# Recognition of an Fe-S Dehydrogenase Component by a Helical Minibinder

The site on the Fe-S-cluster-containing dehydrogenase component from Bacillota poses a problem of mixed chemistry. Aliphatic and aromatic side chains lie among charged groups and loop backbone, so a partner must cover the nonpolar surface without leaving polar atoms buried and unpaired.

Target sequence: MKLSLDISRCIGCKLCQIACSAEKEGVYQPTAARLQIEKIYTMQGLETKVAICTQCLDCVEVCPTEAIKYENGMLTYSEEECTGCNECADACPQGVIVVKADTVGICDSCGGSPECVNWCPHGALTFGCREGGGVG

Starting binder, 71 residues: NDEIKFILAEVILLADQGNYDDAYDKFKDFLSKRDELKEFADELEELKKNGKLSIDNFLEIIFKVIKKYIQ

Modelled complex:
Amino acid sequence: MKLSLDISRCIGCKLCQIACSAEKEGVYQPTAARLQIEKIYTMQGLETKVAICTQCLDCVEVCPTEAIKYENGMLTYSEEECTGCNECADACPQGVIVVKADTVGICDSCGGSPECVNWCPHGALTFGCREGGGVG
Amino acid sequence: NDEIKFILAEVILLADQGNYDDAYDKFKDFLSKRDELKEFADELEELKKNGKLSIDNFLEIIFKVIKKYIQ
């Protein structure tokens, strides 16, 4: 199960990042959100830069202690098993794994009820198991 | 509640556009209508009154509101 973004519905309000930081960190740190969505003005017009977990599982493969696992269609993270080596952050092609002092922050889908989706006002972010893309 | 996230989204977008007075007024109004958010209304007013309100601490109060509704 994974996140999908319909760029045409995204207004760039960043509530998803704020909600993710609130759920995962409990302190105000928007750079610690496990997703980044940014509207950028260019010569081509308004563009949307998207970094969300695609569930490629590279982080699972490189984790030496199995602190990061893939279970029931979602990533899980055990802080107790984590050694702080940061191999997962280096391997993430989307760059959405947060480096912390002795641990990391990953997108674990909030255990199946992602707050980033819950706080998206226009349904641009969705969460599910699907056969095609998350376009709406 | 869908209304809450639409209002907060508009407040953030106003602030991002540099419409700080409109963002402040809309957020203050949002907070004033909700007794459970009184502490955040007081925090916002204190920062404004003391000339210490910045975009970062404005967004931090929005974060605290969202956190309250997540819990």

All structures here are predicted, and each verdict on binding is computed from them, not measured.

The binder presents two helices. Helix 1 meets target Ile11, Cys13, Leu15 and the stretch from Asn118 to His122. Helix 4 runs from target Tyr28 across Ile18 and Ala19 to Trp119. Each mutant is made from, and compared with, the best design so far, called the template. Replacements are always in the binder.

## 1. Ile12 to Thr, Ile66 to Thr

With threonine replacing Ile12 and Ile66, the mutant is predicted to bind far more weakly. In helix 1, Ile12 rests on target Leu15, whereas Thr12 only grazes Cys13 and Ile18. In helix 4, Thr66 still meets target Ile18, Ala19 and Trp119. Smaller, polar side chains probably suit these nonpolar partners poorly, though the two effects cannot be separated.

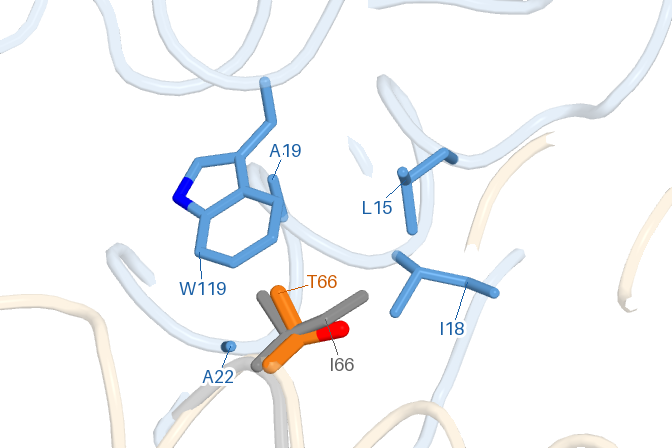
Ile66 to Thr, with the old side chain gray, the new one orange, and target residues including Ile18, Ala19 and Trp119 blue. Throughout, dashed lines are the polar contacts of just the one model drawn; the text counts only contacts that most of the models share.

## 2. Ala9 to Asp, Ile70 to Ala

Changing Ala9 to Asp and Ile70 to Ala is strongly disfavored by the calculation. In the template, Ala9 lies against target Cys13, and Ile70 against Ala19, Glu23 and Glu115. The mutant cannot be placed reliably. A buried charge in helix 1 or lost packing at the end of helix 4 could be responsible.

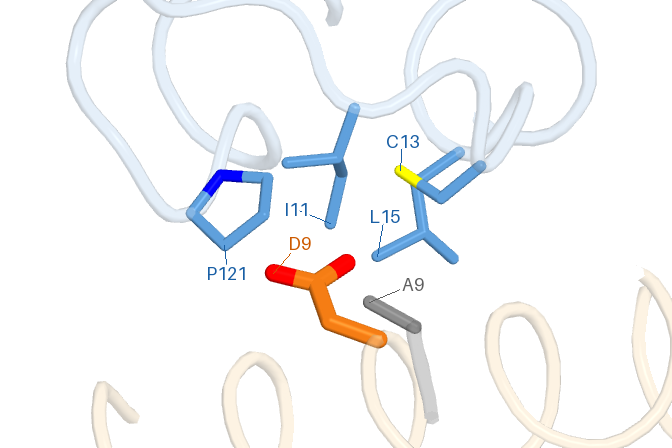
Ala9 to Asp, overlaid on the template's pose, near target Ile11, Cys13, Leu15 and Pro121.

## 3. Leu37 to Phe

When Leu37 becomes Phe, the modelled interface improves, and this mutant becomes the template. Neither side chain at this loop position makes steady contact with the target. Elsewhere, binder Ile12 gains target Cys13, binder Leu13 loses it, and binder Leu59 gains target Ile18. The effect is presumably indirect, perhaps through the seating of the helices.

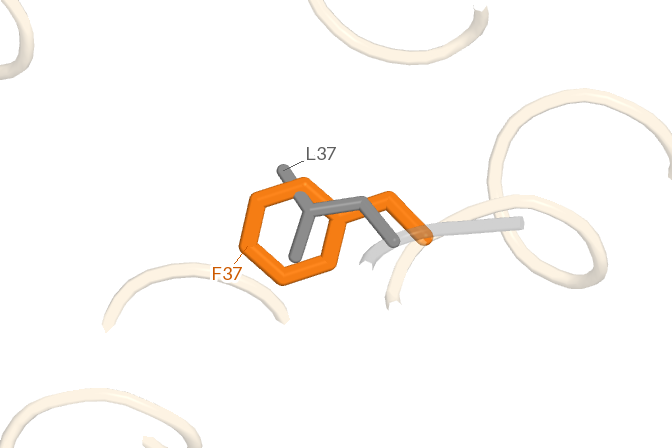
Leu37 to Phe, with no target residue near enough to be drawn.

## 4. Lys5 to Trp, Ile62 to Tyr

The mutant combining Lys5 to Trp with Ile62 to Tyr is far inferior by the score. Lys5 hydrogen-bonds to the backbone of target Asn118 and Cys120, while Ile62 only skims Leu15 and Ile18. No dependable bound arrangement emerges. Tryptophan is unlikely to reproduce those bonds, and either ring may crowd the interface.

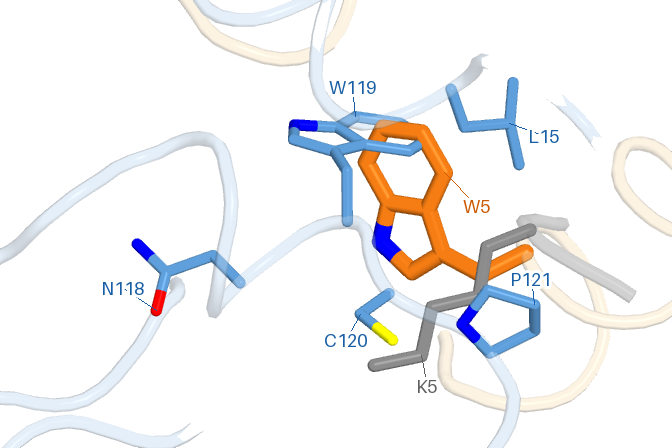
Lys5 to Trp, overlaid on the template's pose, near target Asn118, Trp119, Cys120 and Pro121.

## 5. Asp56 to Glu, Glu60 to Leu

Replacing Asp56 with Glu and Glu60 with Leu weakens predicted binding. Both helix 4 positions keep their relation to target Tyr28, the first marginal and the second in contact. Nearby, binder Leu59 loses target Ile18 and binder Phe63 loses target Ser21, although other contacts form. These shifts offer no clear explanation.

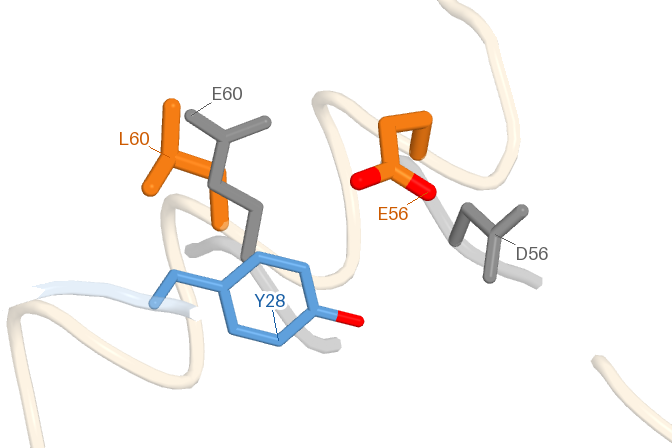
Asp56 to Glu and Glu60 to Leu beside target Tyr28.

## 6. Tyr69 to Met

On changing Tyr69 to Met, the modelled interface deteriorates. Either side chain reaches target Trp119 from helix 4, but helix 1 contacts rearrange, with binder Ile4 leaving that tryptophan. A rigid phenol ring may support the packing around the indole better than a flexible thioether does.

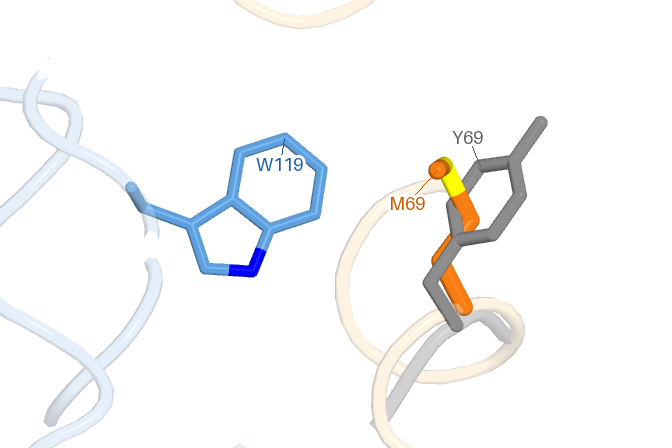
Tyr69 to Met beside target Trp119.

## 7. Ile62 to Leu, Tyr69 to Phe

Ile62 to Leu together with Tyr69 to Phe is heavily disfavored by the calculation. Leu62 remains at the fringe of target Leu15 and Ile18, and Phe69 keeps Trp119, but the contacts that binder Ile12 and Leu59 gained in mutant 3 disappear. Altered branching or the missing hydroxyl may matter; the direct contacts do not explain so large a loss.

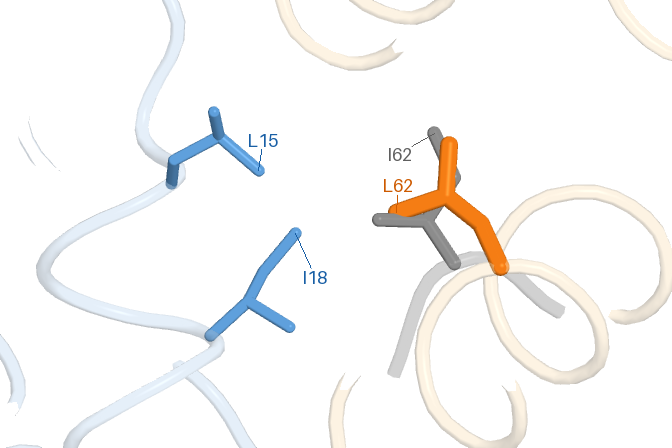
Ile62 to Leu near target Leu15 and Ile18.

## 8. Asp16 to Pro

With Pro in place of Asp16, the binder is predicted to bind much more weakly. Aspartate brushes target Lys14, whereas proline has no steady partner. Proline lacks an amide hydrogen and probably disturbs helix 1, and any attraction between carboxylate and lysine is also removed.

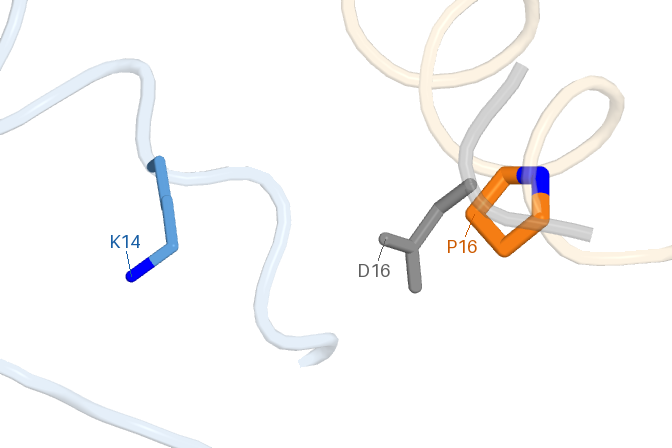
Asp16 to Pro near target Lys14.

## 9. Phe63 to Leu

The replacement of Phe63 by Leu is markedly inferior by the score. From the middle of helix 4, the ring spans target Ile18, Ser21, Ala22, Gly26, Val27 and Tyr28. Leucine retains only Ala22, Val27 and Tyr28, which suggests that it cannot fill this junction of helix and loop.

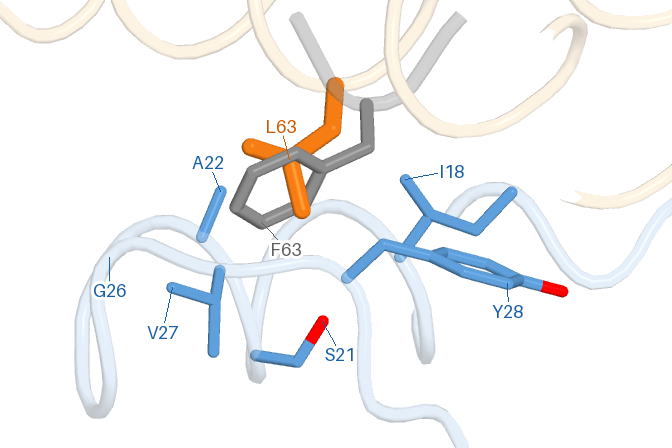
Phe63 to Leu among target Ile18, Ser21, Ala22, Gly26, Val27 and Tyr28.

## 10. Tyr69 to Met, Ile70 to Met

Methionine in place of both Tyr69 and Ile70 is disfavored by the calculation. Met69 keeps target Trp119, while Met70 retains Glu115 and trades Glu23 for Ala19, Ala22 and Trp119. Since Tyr69 to Met is unfavorable alone, the wider reach of Met70 apparently fails to compensate.

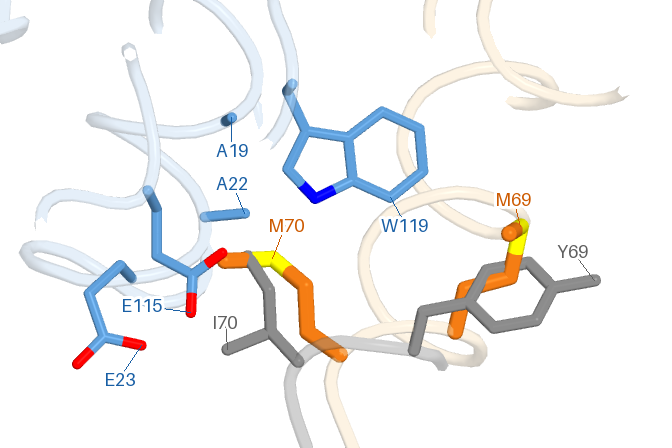
Tyr69 to Met and Ile70 to Met near target Ala19, Ala22, Glu23, Glu115 and Trp119.

## 11. Leu13 to Phe

The Leu13 to Phe mutant is predicted to bind more weakly. Leucine, in helix 1, lies against Ile11 in a target loop, but phenylalanine finds no lasting contact. The larger, flatter side chain seems unable to settle there.

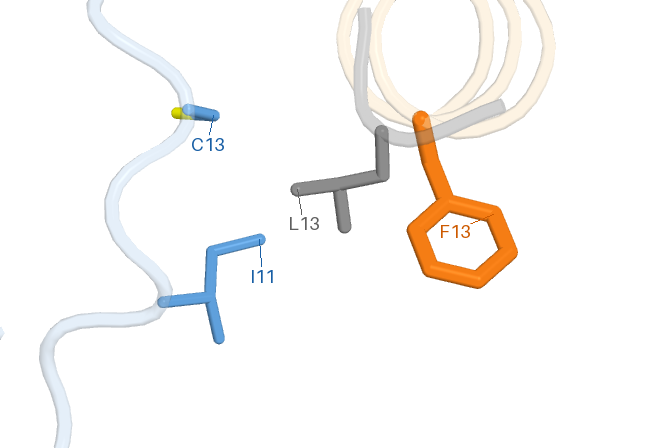
Leu13 to Phe near target Ile11 and Cys13.

## 12. Ile12 to Val, Phe63 to Met

When Ile12 becomes Val and Phe63 becomes Met, the modelled interface deteriorates sharply. Val12 exchanges target Cys13 and Leu15 for Ile18, and Met63 keeps all the ring's partners except Ser21. Both side chains are smaller and may fit more loosely, consistent with mutants 1 and 9, but neither is tested alone.

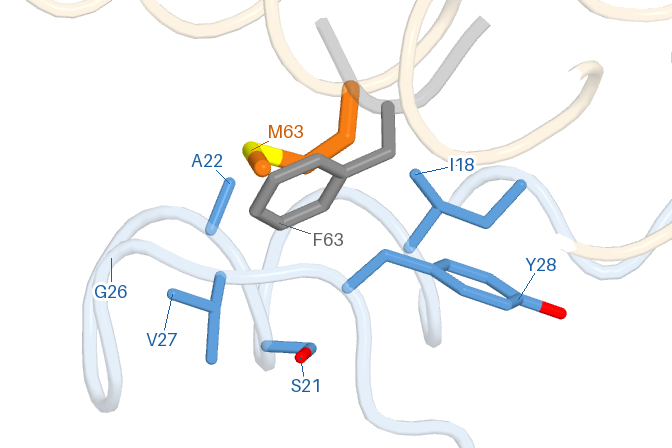
Phe63 to Met among target Ile18, Ser21, Ala22, Gly26, Val27 and Tyr28.

## 13. Asp2 to Lys, Asp56 to Glu

With Asp2 changed to Lys and Asp56 to Glu, the mutant is predicted to bind more tightly, and both replacements join Phe37 in the template. Position 2, in helix 1, has no steady target partner before or after. Asp56 scarcely reaches target Tyr28, but Glu56, one methylene longer, lies against it and forms a hydrogen bond. Binder Ala9 also gains target Pro121.

The new bond is a plausible cause, yet Lys2 may contribute. Glu56 makes no such bond alongside Leu60 in mutant 5, so its value appears to depend on context.

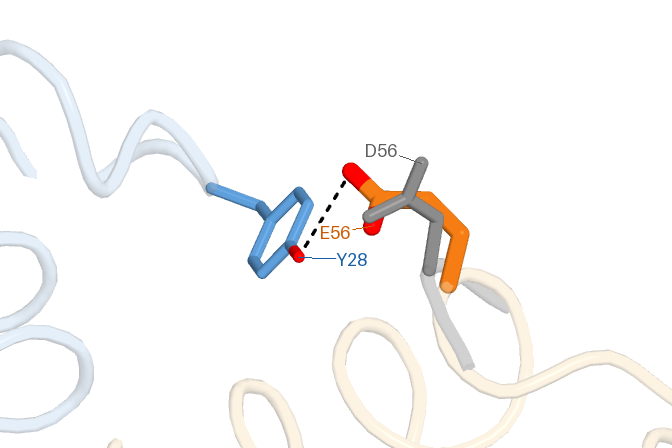
Asp56 to Glu beside target Tyr28.

## 14. Leu8 to Met, Leu59 to Phe

Leu8 to Met with Leu59 to Phe is inferior to the new template by the score. Met8 keeps target Leu15, and Phe59 keeps Ile18 and Tyr28. Binder Asp16 gains a salt bridge with target Lys14, but binder Glu56 loses its hydrogen bond, possibly because the added ring disturbs its approach to the tyrosine.

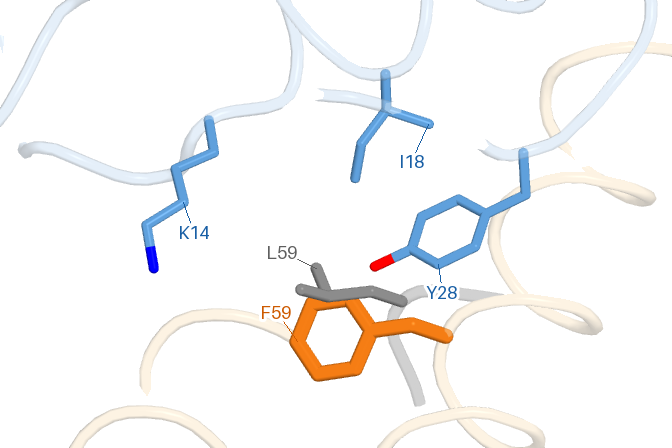
Leu59 to Phe with target Lys14, Ile18 and Tyr28.

## 15. Ala9 to Ser, Ile70 to Met

The calculation disfavors Ala9 to Ser combined with Ile70 to Met. Ser9 keeps target Cys13, loses Pro121 and hydrogen-bonds to His122, while Met70 again spreads onto Ala19, Ala22 and Trp119. Meanwhile binder Lys5 loses its bond to the backbone of target Cys120, and binder Ile4 leaves target Trp119. These losses may outweigh the gains.

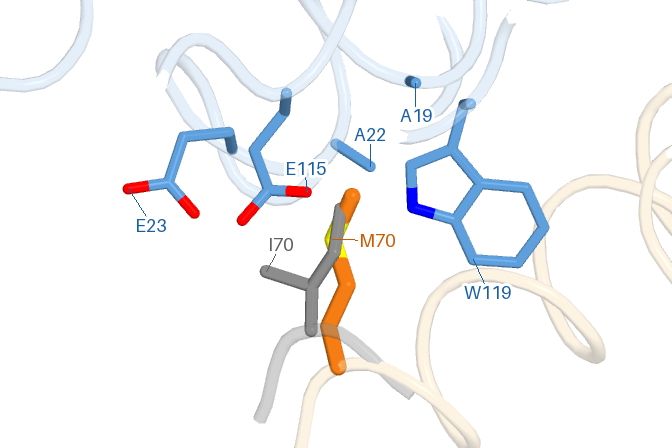
Ile70 to Met near target Ala19, Ala22, Glu23, Glu115 and Trp119.

## 16. Lys5 to Ile

Replacing Lys5 with Ile makes predicted binding far weaker. The mutant's position on the target is uncertain, but an isoleucine side chain cannot donate the hydrogen bonds that lysine gives to target Asn118 and Cys120. This single replacement points to Lys5 as a likely anchor for helix 1.

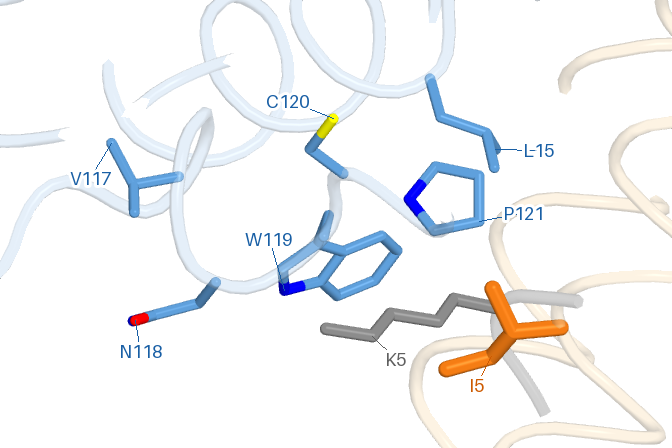
Lys5 to Ile, overlaid on the template's pose, near target Asn118, Trp119, Cys120 and Pro121.

## 17. Lys5 to Arg, Leu8 to Val

The mutant bearing Lys5 to Arg and Leu8 to Val is far inferior by the score. Again the complex cannot be modelled with confidence. Arginine preserves the charge, but its broad guanidinium group may not fit the backbone site, and valine may fall short of target Leu15, which Leu8 contacts. Either could account for the result.

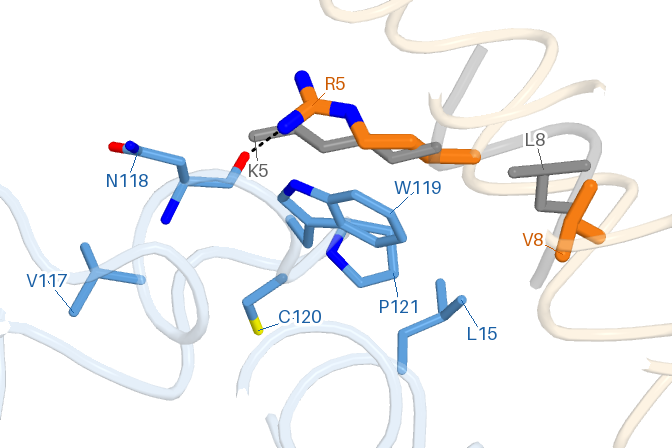
Lys5 to Arg and Leu8 to Val, overlaid on the template's pose, near target Leu15, Asn118, Trp119 and Cys120.

## The resulting design

The best design is mutant 13, which carries Asp2 to Lys, Leu37 to Phe and Asp56 to Glu. It is far superior to the starting binder by the score, and its interface is predicted with confidence.

Final sequence: NKEIKFILAEVILLADQGNYDDAYDKFKDFLSKRDEFKEFADELEELKKNGKLSIENFLEIIFKVIKKYIQ

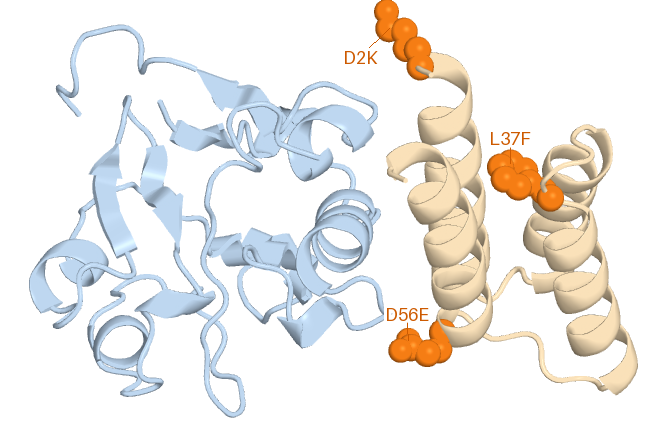
The final complex, with the target pale blue, the binder pale orange, and the changed side chains Lys2, Phe37 and Glu56 as orange spheres.

## What the target asks of a binder

On binder helix 1, the predictions favor lysine at position 5, bonded to the backbone of target Asn118 and Cys120. They also favor a small Ala9 and the aliphatic Leu8, Ile12 and Leu13 over target Ile11, Cys13 and Leu15, although of these four binder positions only 13 is tested alone.

On helix 4, they favor phenylalanine at 63, spanning target Ile18 to Tyr28, and tyrosine at 69 against target Trp119, with Ile66 and Ile70 completing the surface. Glutamate at 56 can bond to target Tyr28 and is favored in the company of binder Lys2, Leu59 and Glu60. Away from the interface, Phe37 is preferred to leucine.

The calculations argue against replacing Lys5, shrinking Phe63, enlarging Leu13 or placing proline at 16. Less directly, they discourage polar groups at positions 9, 12 and 66. Added contacts alone are a poor guide, since several disfavored mutants gain new ones while giving up those already in place.